The target was a bacterial putative zinc-finger domain-containing protein.

Target sequence: MFICKDLVENMMDYIDNELDMKTLEELEKHTSECPECRAFVDTYKRMLELTGKLKDRSFVTPEIRERLKALLKSKIKPC

Starting antibody Fv, numbered sequentially along each chain: VH: QVQLVQSGAEVKKPGASVKVSCKAFGYTFTNYAIHWVRQAPGQGLEWVGWIYPKNGETNYAQKFQGRVTMTRDTSISTAYMELSRLRSDDTAVYYCAREKNFLTPGGIWGQGTMVTVSS VL: DIQMTQSPSSVSASVGDRVTIACRASESVSSFLNWYQQRPGKAPQLLIYAASRLQSGVPSRFSGSGSGTDFTLTINSLQPEDFATYYCQQSLSTPYTFGGGTKLEIK

Backbone model:
Amino acid sequence: MFICKDLVENMMDYIDNELDMKTLEELEKHTSECPECRAFVDTYKRMLELTGKLKDRSFVTPEIRERLKALLKSKIKPC
Amino acid sequence: QVQLVQSGAEVKKPGASVKVSCKAFGYTFTNYAIHWVRQAPGQGLEWVGWIYPKNGETNYAQKFQGRVTMTRDTSISTAYMELSRLRSDDTAVYYCAREKNFLTPGGIWGQGTMVTVSS
Amino acid sequence: DIQMTQSPSSVSASVGDRVTIACRASESVSSFLNWYQQRPGKAPQLLIYAASRLQSGVPSRFSGSGSGTDFTLTINSLQPEDFATYYCQQSLSTPYTFGGGTKLEIK
Repeated sequence: MFICKDLVENMMDYIDNELDMKTLEELEKHTSECPECRAFVDTYKRMLELTGKLKDRSFVTPEIRERLKALLKSKIKPC
Repeated sequence: QVQLVQSGAEVKKPGASVKVSCKAFGYTFTNYAIHWVRQAPGQGLEWVGWIYPKNGETNYAQKFQGRVTMTRDTSISTAYMELSRLRSDDTAVYYCAREKNFLTPGGIWGQGTMVTVSS
Repeated sequence: DIQMTQSPSSVSASVGDRVTIACRASESVSSFLNWYQQRPGKAPQLLIYAASRLQSGVPSRFSGSGSGTDFTLTINSLQPEDFATYYCQQSLSTPYTFGGGTKLEIK
């Protein structure tokens, strides 16, 4: 069962263009049905905006990505 | 089939208000945000704001803050955008668009509503 | 606000040509970049989302690339129905601003 904690991992892979089509479809379906996941996405986008001053970089480093995942998973209730 | 149908063209005088409707068909209205985008004649696209019908939450571009109100009626699957204190430079086609998903605005578009503001 | 700059503002091309349209953001938008096609008198339609993902029903001659601040839309082997105006839009930070558009005209 896809839950909000899965969103953190799949969101980063989505941005990196690494999701397969089946997982992408599950992500899109889940997020259309879940307000908590939308709030998480808004928070994620806000964090990207604030770190956007890491100029020519389009993605969070692996280390930052792992710490961000852990932090976000600790704050997200399962939907 | 998924479709958004907007209300008809409006002609208004400066200082008036206009309320445009956007009726949704073919999907669960409350699951997808509705964005509003306008296009002045011969010009590009300008994002106005969004509404999430499940809870009524909105987000407006700062330029419209205080003049725009977005609402919805979930019982008839309809979103509304009201723009007040109209000026001639508000003359535009106003589109509603359903997001494709939470990351992507503009997945499905209504046909547009022309609003003309003239003295 | 994040400003989106498109170039060129117009391009004249023939059927069968390859066309490239550029979009630059004033600050990083990660991969939150969408492309729309607008035919005269019609509403816009989504072509590409997440910088490089093709919307369902869009022909494979369309492709998108880029991340961060620099993005490209490419149309391979231009067809008569591709003569339209193209817009990029960032969807990272509200207001979700559009580029100024690129009008693609038949030569």

All structures and outcomes were computed predictions of the interface and its quality, and none was checked by experiment.

The first candidate carried glutamine in place of heavy Glu99 and isoleucine in place of light Leu92, a pairing expected to hurt greatly. Heavy Glu99, in CDR-H3, had formed a salt bridge with target Arg38, while light Leu92, in CDR-L3, had rested against target Lys45, Leu48 and Glu49. The altered antibody could not be placed reliably on the target. Either the lost charge or isoleucine's different branching may have been responsible, and the starting design was kept.

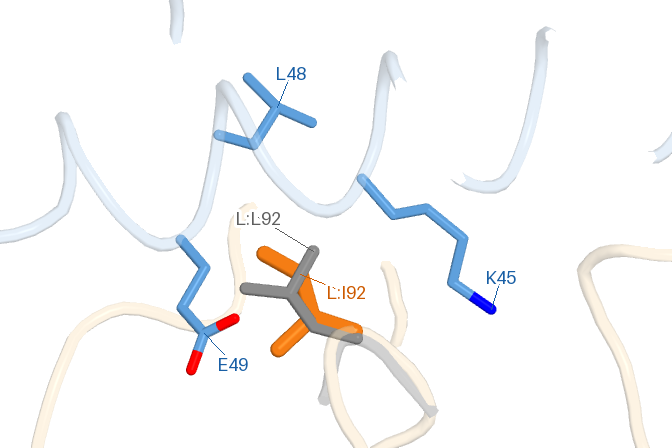
Isoleucine in place of light Leu92, overlaid on the earlier pose, with the old side chain gray, the new one orange, and target Lys45, Leu48 and Glu49 blue. These views use one predicted model apiece and draw its polar contacts as dashes; the discussion ignores those that don't recur across predictions.

Tyrosine in place of heavy Ala33, in CDR-H1, was expected to make little difference. Alanine had only grazed target Arg38, whereas tyrosine packed against it. Elsewhere, heavy Phe102 gained contacts but heavy Leu103 lost target Met11, so the changes may have cancelled out. Alanine was retained.

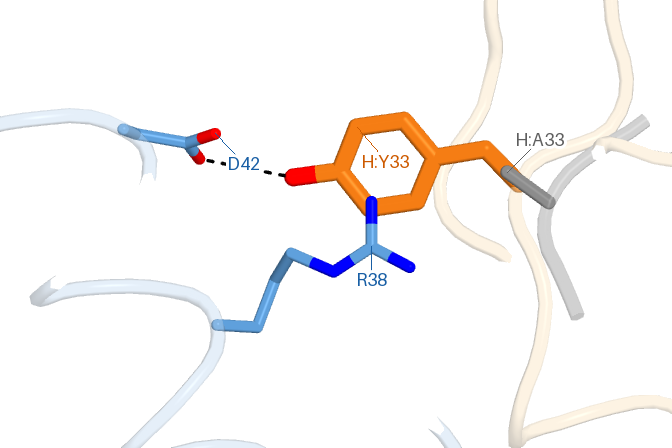
Tyrosine in place of heavy Ala33, with target Arg38 and Asp42.

With aspartate in place of light Ser91, in CDR-L3, predicted binding suffered badly. Serine had hydrogen-bonded to target Lys45 through its backbone, and the candidate yielded no dependable model of the complex. An acid might seem to suit a lysine, but that bond had not involved the side chain, and the new charge may have been buried without a partner.

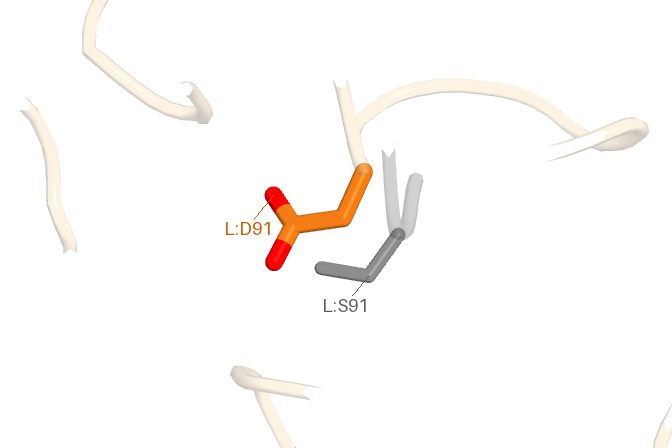
Aspartate in place of light Ser91, with no target residue near enough to draw.

The next candidate combined leucine in place of heavy Tyr52 with tyrosine in place of light Ser30. Together they were expected to help, and this became the best design so far. In CDR-H2, leucine preserved the packing against target Arg38. In CDR-L1, where serine had scarcely reached target Ile15 and Leu48, tyrosine lay against both and hydrogen-bonded to the backbone of target Leu48 and Gly52. A ring tipped with a hydroxyl plausibly suited that mix of nonpolar surface and backbone, although this comparison alone could not apportion the credit.

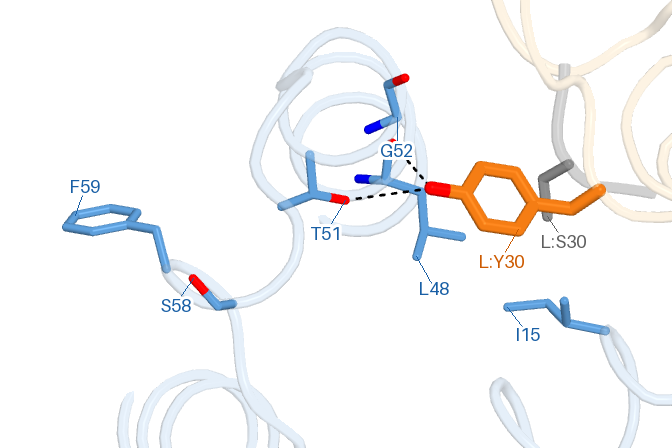
Tyrosine in place of light Ser30, with target residues including Ile15, Leu48, Thr51 and Gly52.

Phenylalanine in place of the neighbouring light Ser31 was expected to hurt severely. Serine had sat against target Ile15 and hydrogen-bonded to its backbone; with phenylalanine, the antibody's position became uncertain. The ring could not supply that bond and was probably too bulky for so close an approach.

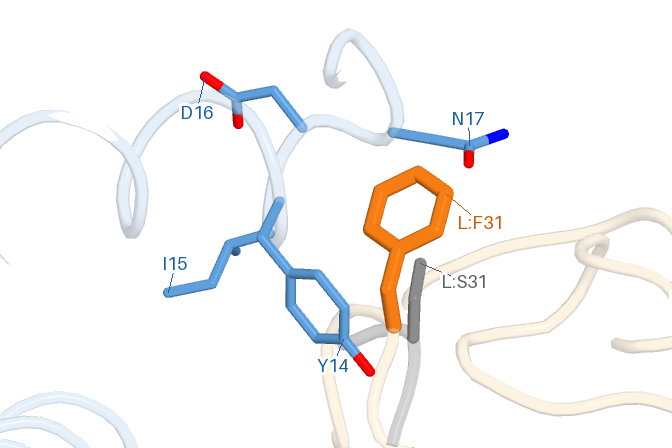
Phenylalanine in place of light Ser31, with target Tyr14, Ile15, Asp16 and Asn17.

In CDR-L3, phenylalanine in place of light Tyr96 was expected to hurt. Tyrosine's hydrogen bond to target Lys45 gave way to a marginal contact, and light Tyr30 and Phe32 lost their packing against target Ile15 and Met11, respectively. Since the two side chains differ only by a hydroxyl, the loss of that partner for the lysine was the likely cause.

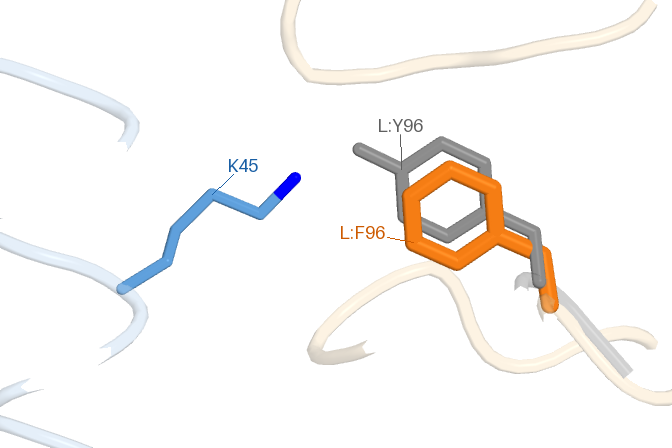
Phenylalanine in place of light Tyr96, with target Lys45.

Another candidate had isoleucine in place of heavy Leu103 and tryptophan in place of light Arg53, and the expected harm was large. In CDR-H3, the leucine had contacted target Met11 and Tyr14. In CDR-L2, the arginine had hydrogen-bonded to the backbone of target Leu19 and leaned on target Leu24. No trustworthy arrangement emerged after the change. Isoleucine may have fitted the nonpolar patch poorly, or rigid tryptophan may have failed to replace the flexible arginine, but their effects could not be separated.

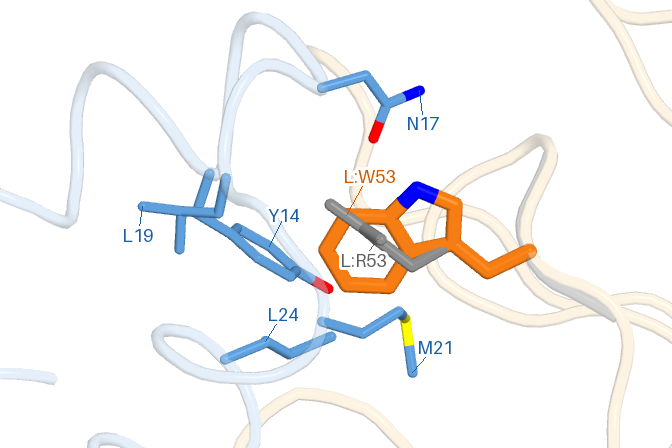
Tryptophan in place of light Arg53, overlaid on the earlier pose, with target Tyr14, Asn17, Leu19, Met21 and Leu24.

Threonine in place of light Ser91 was expected neither to help nor to hurt, and was not carried forward. The backbone hydrogen bond to target Lys45 survived, although some surrounding contacts shifted. Set beside the aspartate result, this suggested that the position tolerated a small neutral side chain much better than a negative charge.

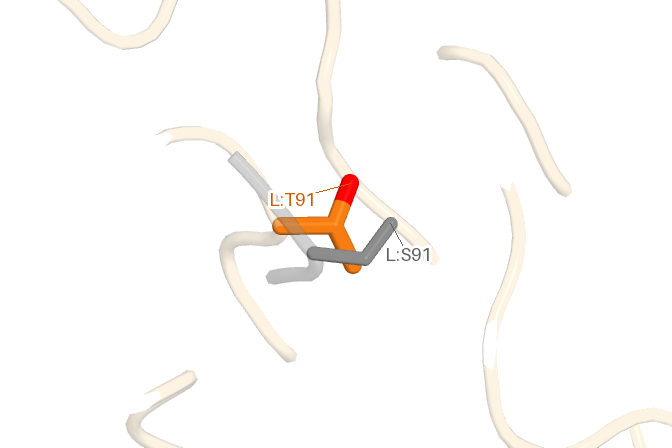
Threonine in place of light Ser91, with no target residue within drawing distance.

Putting proline in place of light Tyr96 hurt the predicted interface. The hydrogen bond to target Lys45 disappeared, and proline made no consistent contact with the target. Proline may also have constrained the loop, but the missing hydroxyl was the simplest explanation that covered phenylalanine too.

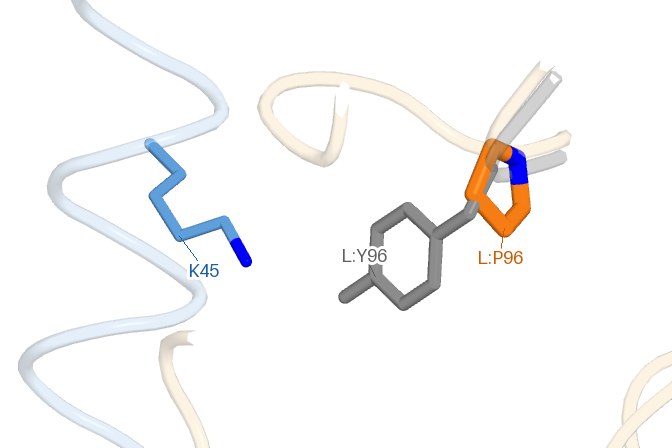
Proline in place of light Tyr96, with target Lys45.

For glycine in place of heavy Leu52, the expected effect was roughly neutral, and leucine stayed. Glycine gave up leucine's contact with target Arg38, while heavy Pro53 and Phe102 came to rest against that arginine. Either leucine had contributed little or these residues made up for its absence.

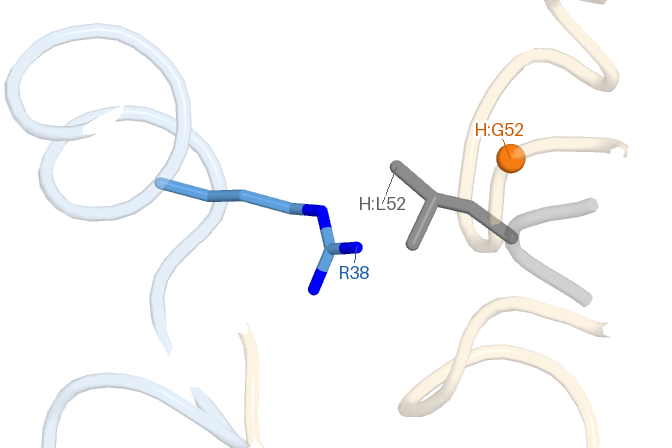
Glycine in place of heavy Leu52, with target Arg38.

Glycine in place of heavy Asn101, in CDR-H3, was expected to help and was adopted into the best design so far. Asparagine had packed against target Glu28 and hydrogen-bonded to it, whereas glycine bonded to it through the backbone. The adjacent heavy Phe102 left target Leu27 but gained a backbone hydrogen bond to target Ser32 and contact with Arg38, and heavy Asn31 reached target Glu33. Removing the side chain probably let the loop settle with its backbone better placed against the target helix.

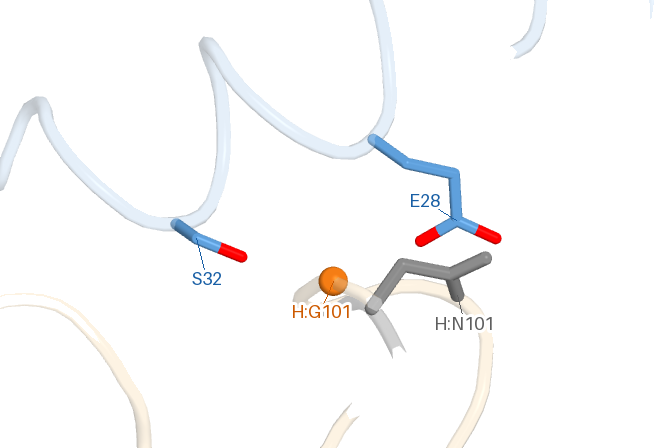
Glycine in place of heavy Asn101, with target Glu28 and Ser32.

In CDR-L1, isoleucine in place of light Phe32 was expected to hurt a great deal. The ring had bridged target Met11, Tyr14, Ile15, Lys45 and Leu48, whereas isoleucine merely brushed Leu48. The backbone bonds from heavy Gly101 and Phe102 to target Glu28 and Ser32 also vanished. Hydrophobicity alone was apparently insufficient, and the broad ring may have helped to seat the whole antibody.

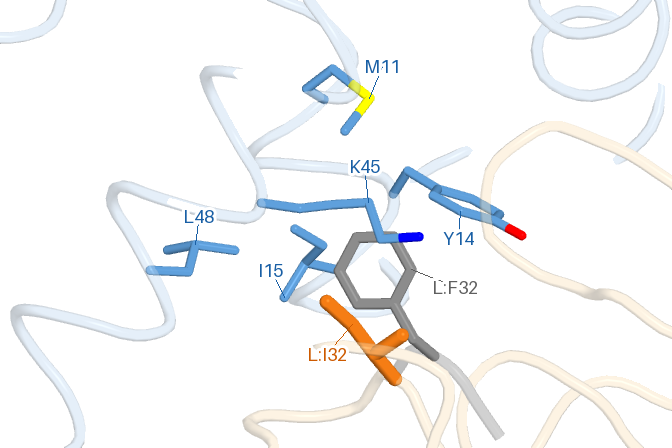
Isoleucine in place of light Phe32, with target Met11, Tyr14, Ile15, Lys45 and Leu48.

Tyrosine in place of heavy Leu52, a return to the starting residue, helped the predicted interface, making this candidate the best design so far. Like leucine, tyrosine packed against target Arg38, but it also reached target Pro35 and hydrogen-bonded to the backbone of target Ser32. Heavy Lys54 gained a bond to the backbone of target Glu33. The ring and hydroxyl seemed to offer what neither leucine nor glycine could, which also suggested that light Tyr30 had driven the earlier paired gain.

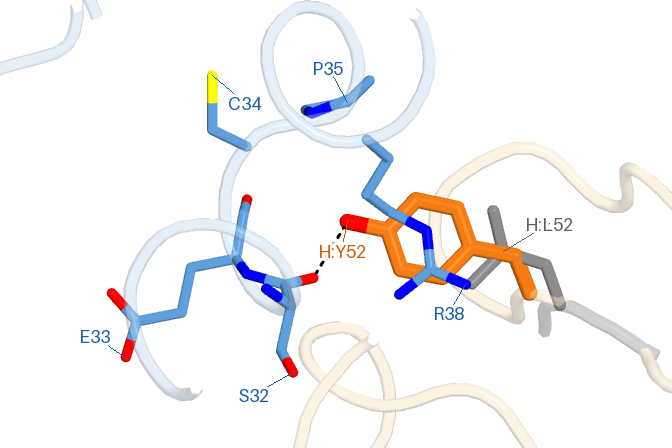
Tyrosine in place of heavy Leu52, with target Ser32, Glu33, Cys34, Pro35 and Arg38.

Arginine in place of heavy Lys100 and isoleucine in place of heavy Phe102, both in CDR-H3, were together expected to hurt. Lysine had hardly engaged the target, whereas arginine formed salt bridges with target Glu25 and Glu28. Isoleucine kept phenylalanine's contacts with target Ser32, Arg38 and Val41 but lost Thr31 and Asp42. Hydrogen bonds from heavy Gly101 to target Glu28 and from light Ser31 to target Ile15 also disappeared. These losses appeared to outweigh the new salt bridges, though neither substitution could be blamed alone.

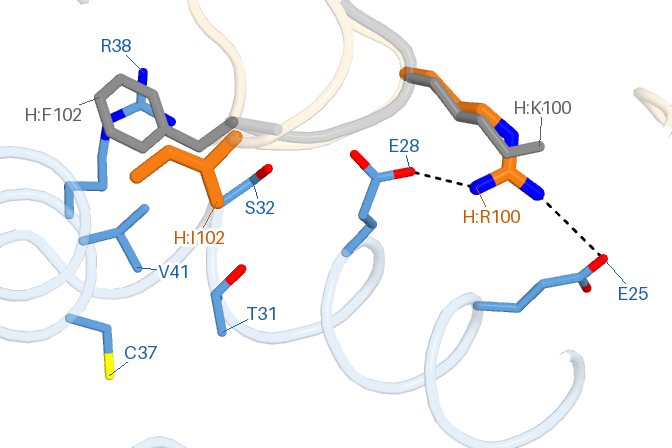
Arginine in place of heavy Lys100 and isoleucine in place of heavy Phe102, with target residues including Glu25, Glu28, Thr31, Ser32, Arg38 and Val41.

Arginine in place of heavy Glu99 was expected to hurt markedly. Glutamate had made a hydrogen bond to target Ser32 and a salt bridge with target Arg38, and the candidate had no reliably modelled binding mode. Reversing the charge presumably turned attraction into repulsion, in keeping with the poor showing of the candidate that included glutamine here.

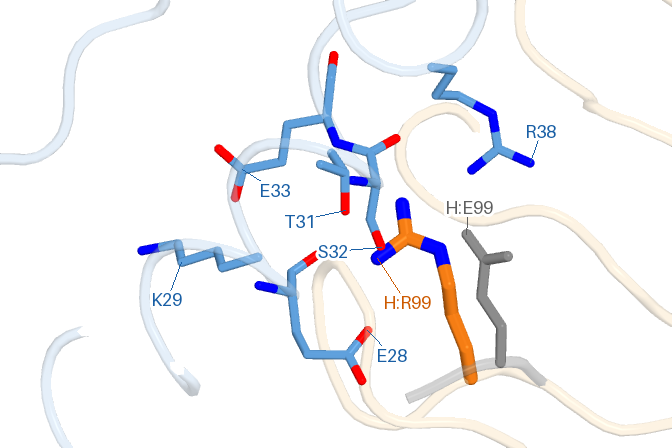
Arginine in place of heavy Glu99, overlaid on the earlier pose, with target Glu28, Lys29, Thr31, Ser32, Glu33 and Arg38.

The best design overall was the candidate that restored heavy Tyr52. It differed from the start by tyrosine in place of light Ser30 and glycine in place of heavy Asn101. Together these were expected to help greatly, although the interface was predicted with only moderate confidence.

Its sequence was: VH: QVQLVQSGAEVKKPGASVKVSCKAFGYTFTNYAIHWVRQAPGQGLEWVGWIYPKNGETNYAQKFQGRVTMTRDTSISTAYMELSRLRSDDTAVYYCAREKGFLTPGGIWGQGTMVTVSS VL: DIQMTQSPSSVSASVGDRVTIACRASESVYSFLNWYQQRPGKAPQLLIYAASRLQSGVPSRFSGSGSGTDFTLTINSLQPEDFATYYCQQSLSTPYTFGGGTKLEIK

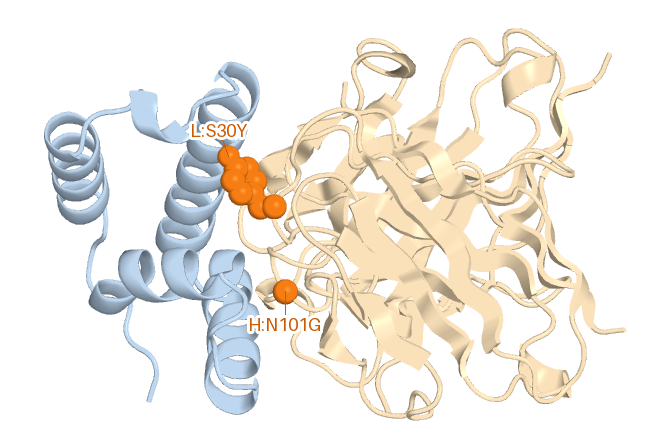
The whole final complex, with the target pale blue, the antibody pale orange and the side chains that differ from the start as orange spheres.

In the light chain, the predictions favored aromatic residues at positions 30 and 32, covering the nonpolar surface around target Ile15 and Leu48, with a small hydrogen-bonding serine between them. Target Lys45 was best served by the hydroxyl of light Tyr96 and the backbone of a small neutral residue at light position 91. In the heavy chain, they favored glutamate at 99 and tyrosine at 52 against target Arg38, and glycine at 101 beside target Glu28. Keeping heavy Phe102 and Leu103 and light Arg53 and Leu92 also seemed prudent, although these were changed only in pairs. The predictions argued against a positive charge at heavy 99, an acid at light 91, bulk at light 31, and removing the ring at light 32 or the hydroxyl at light 96.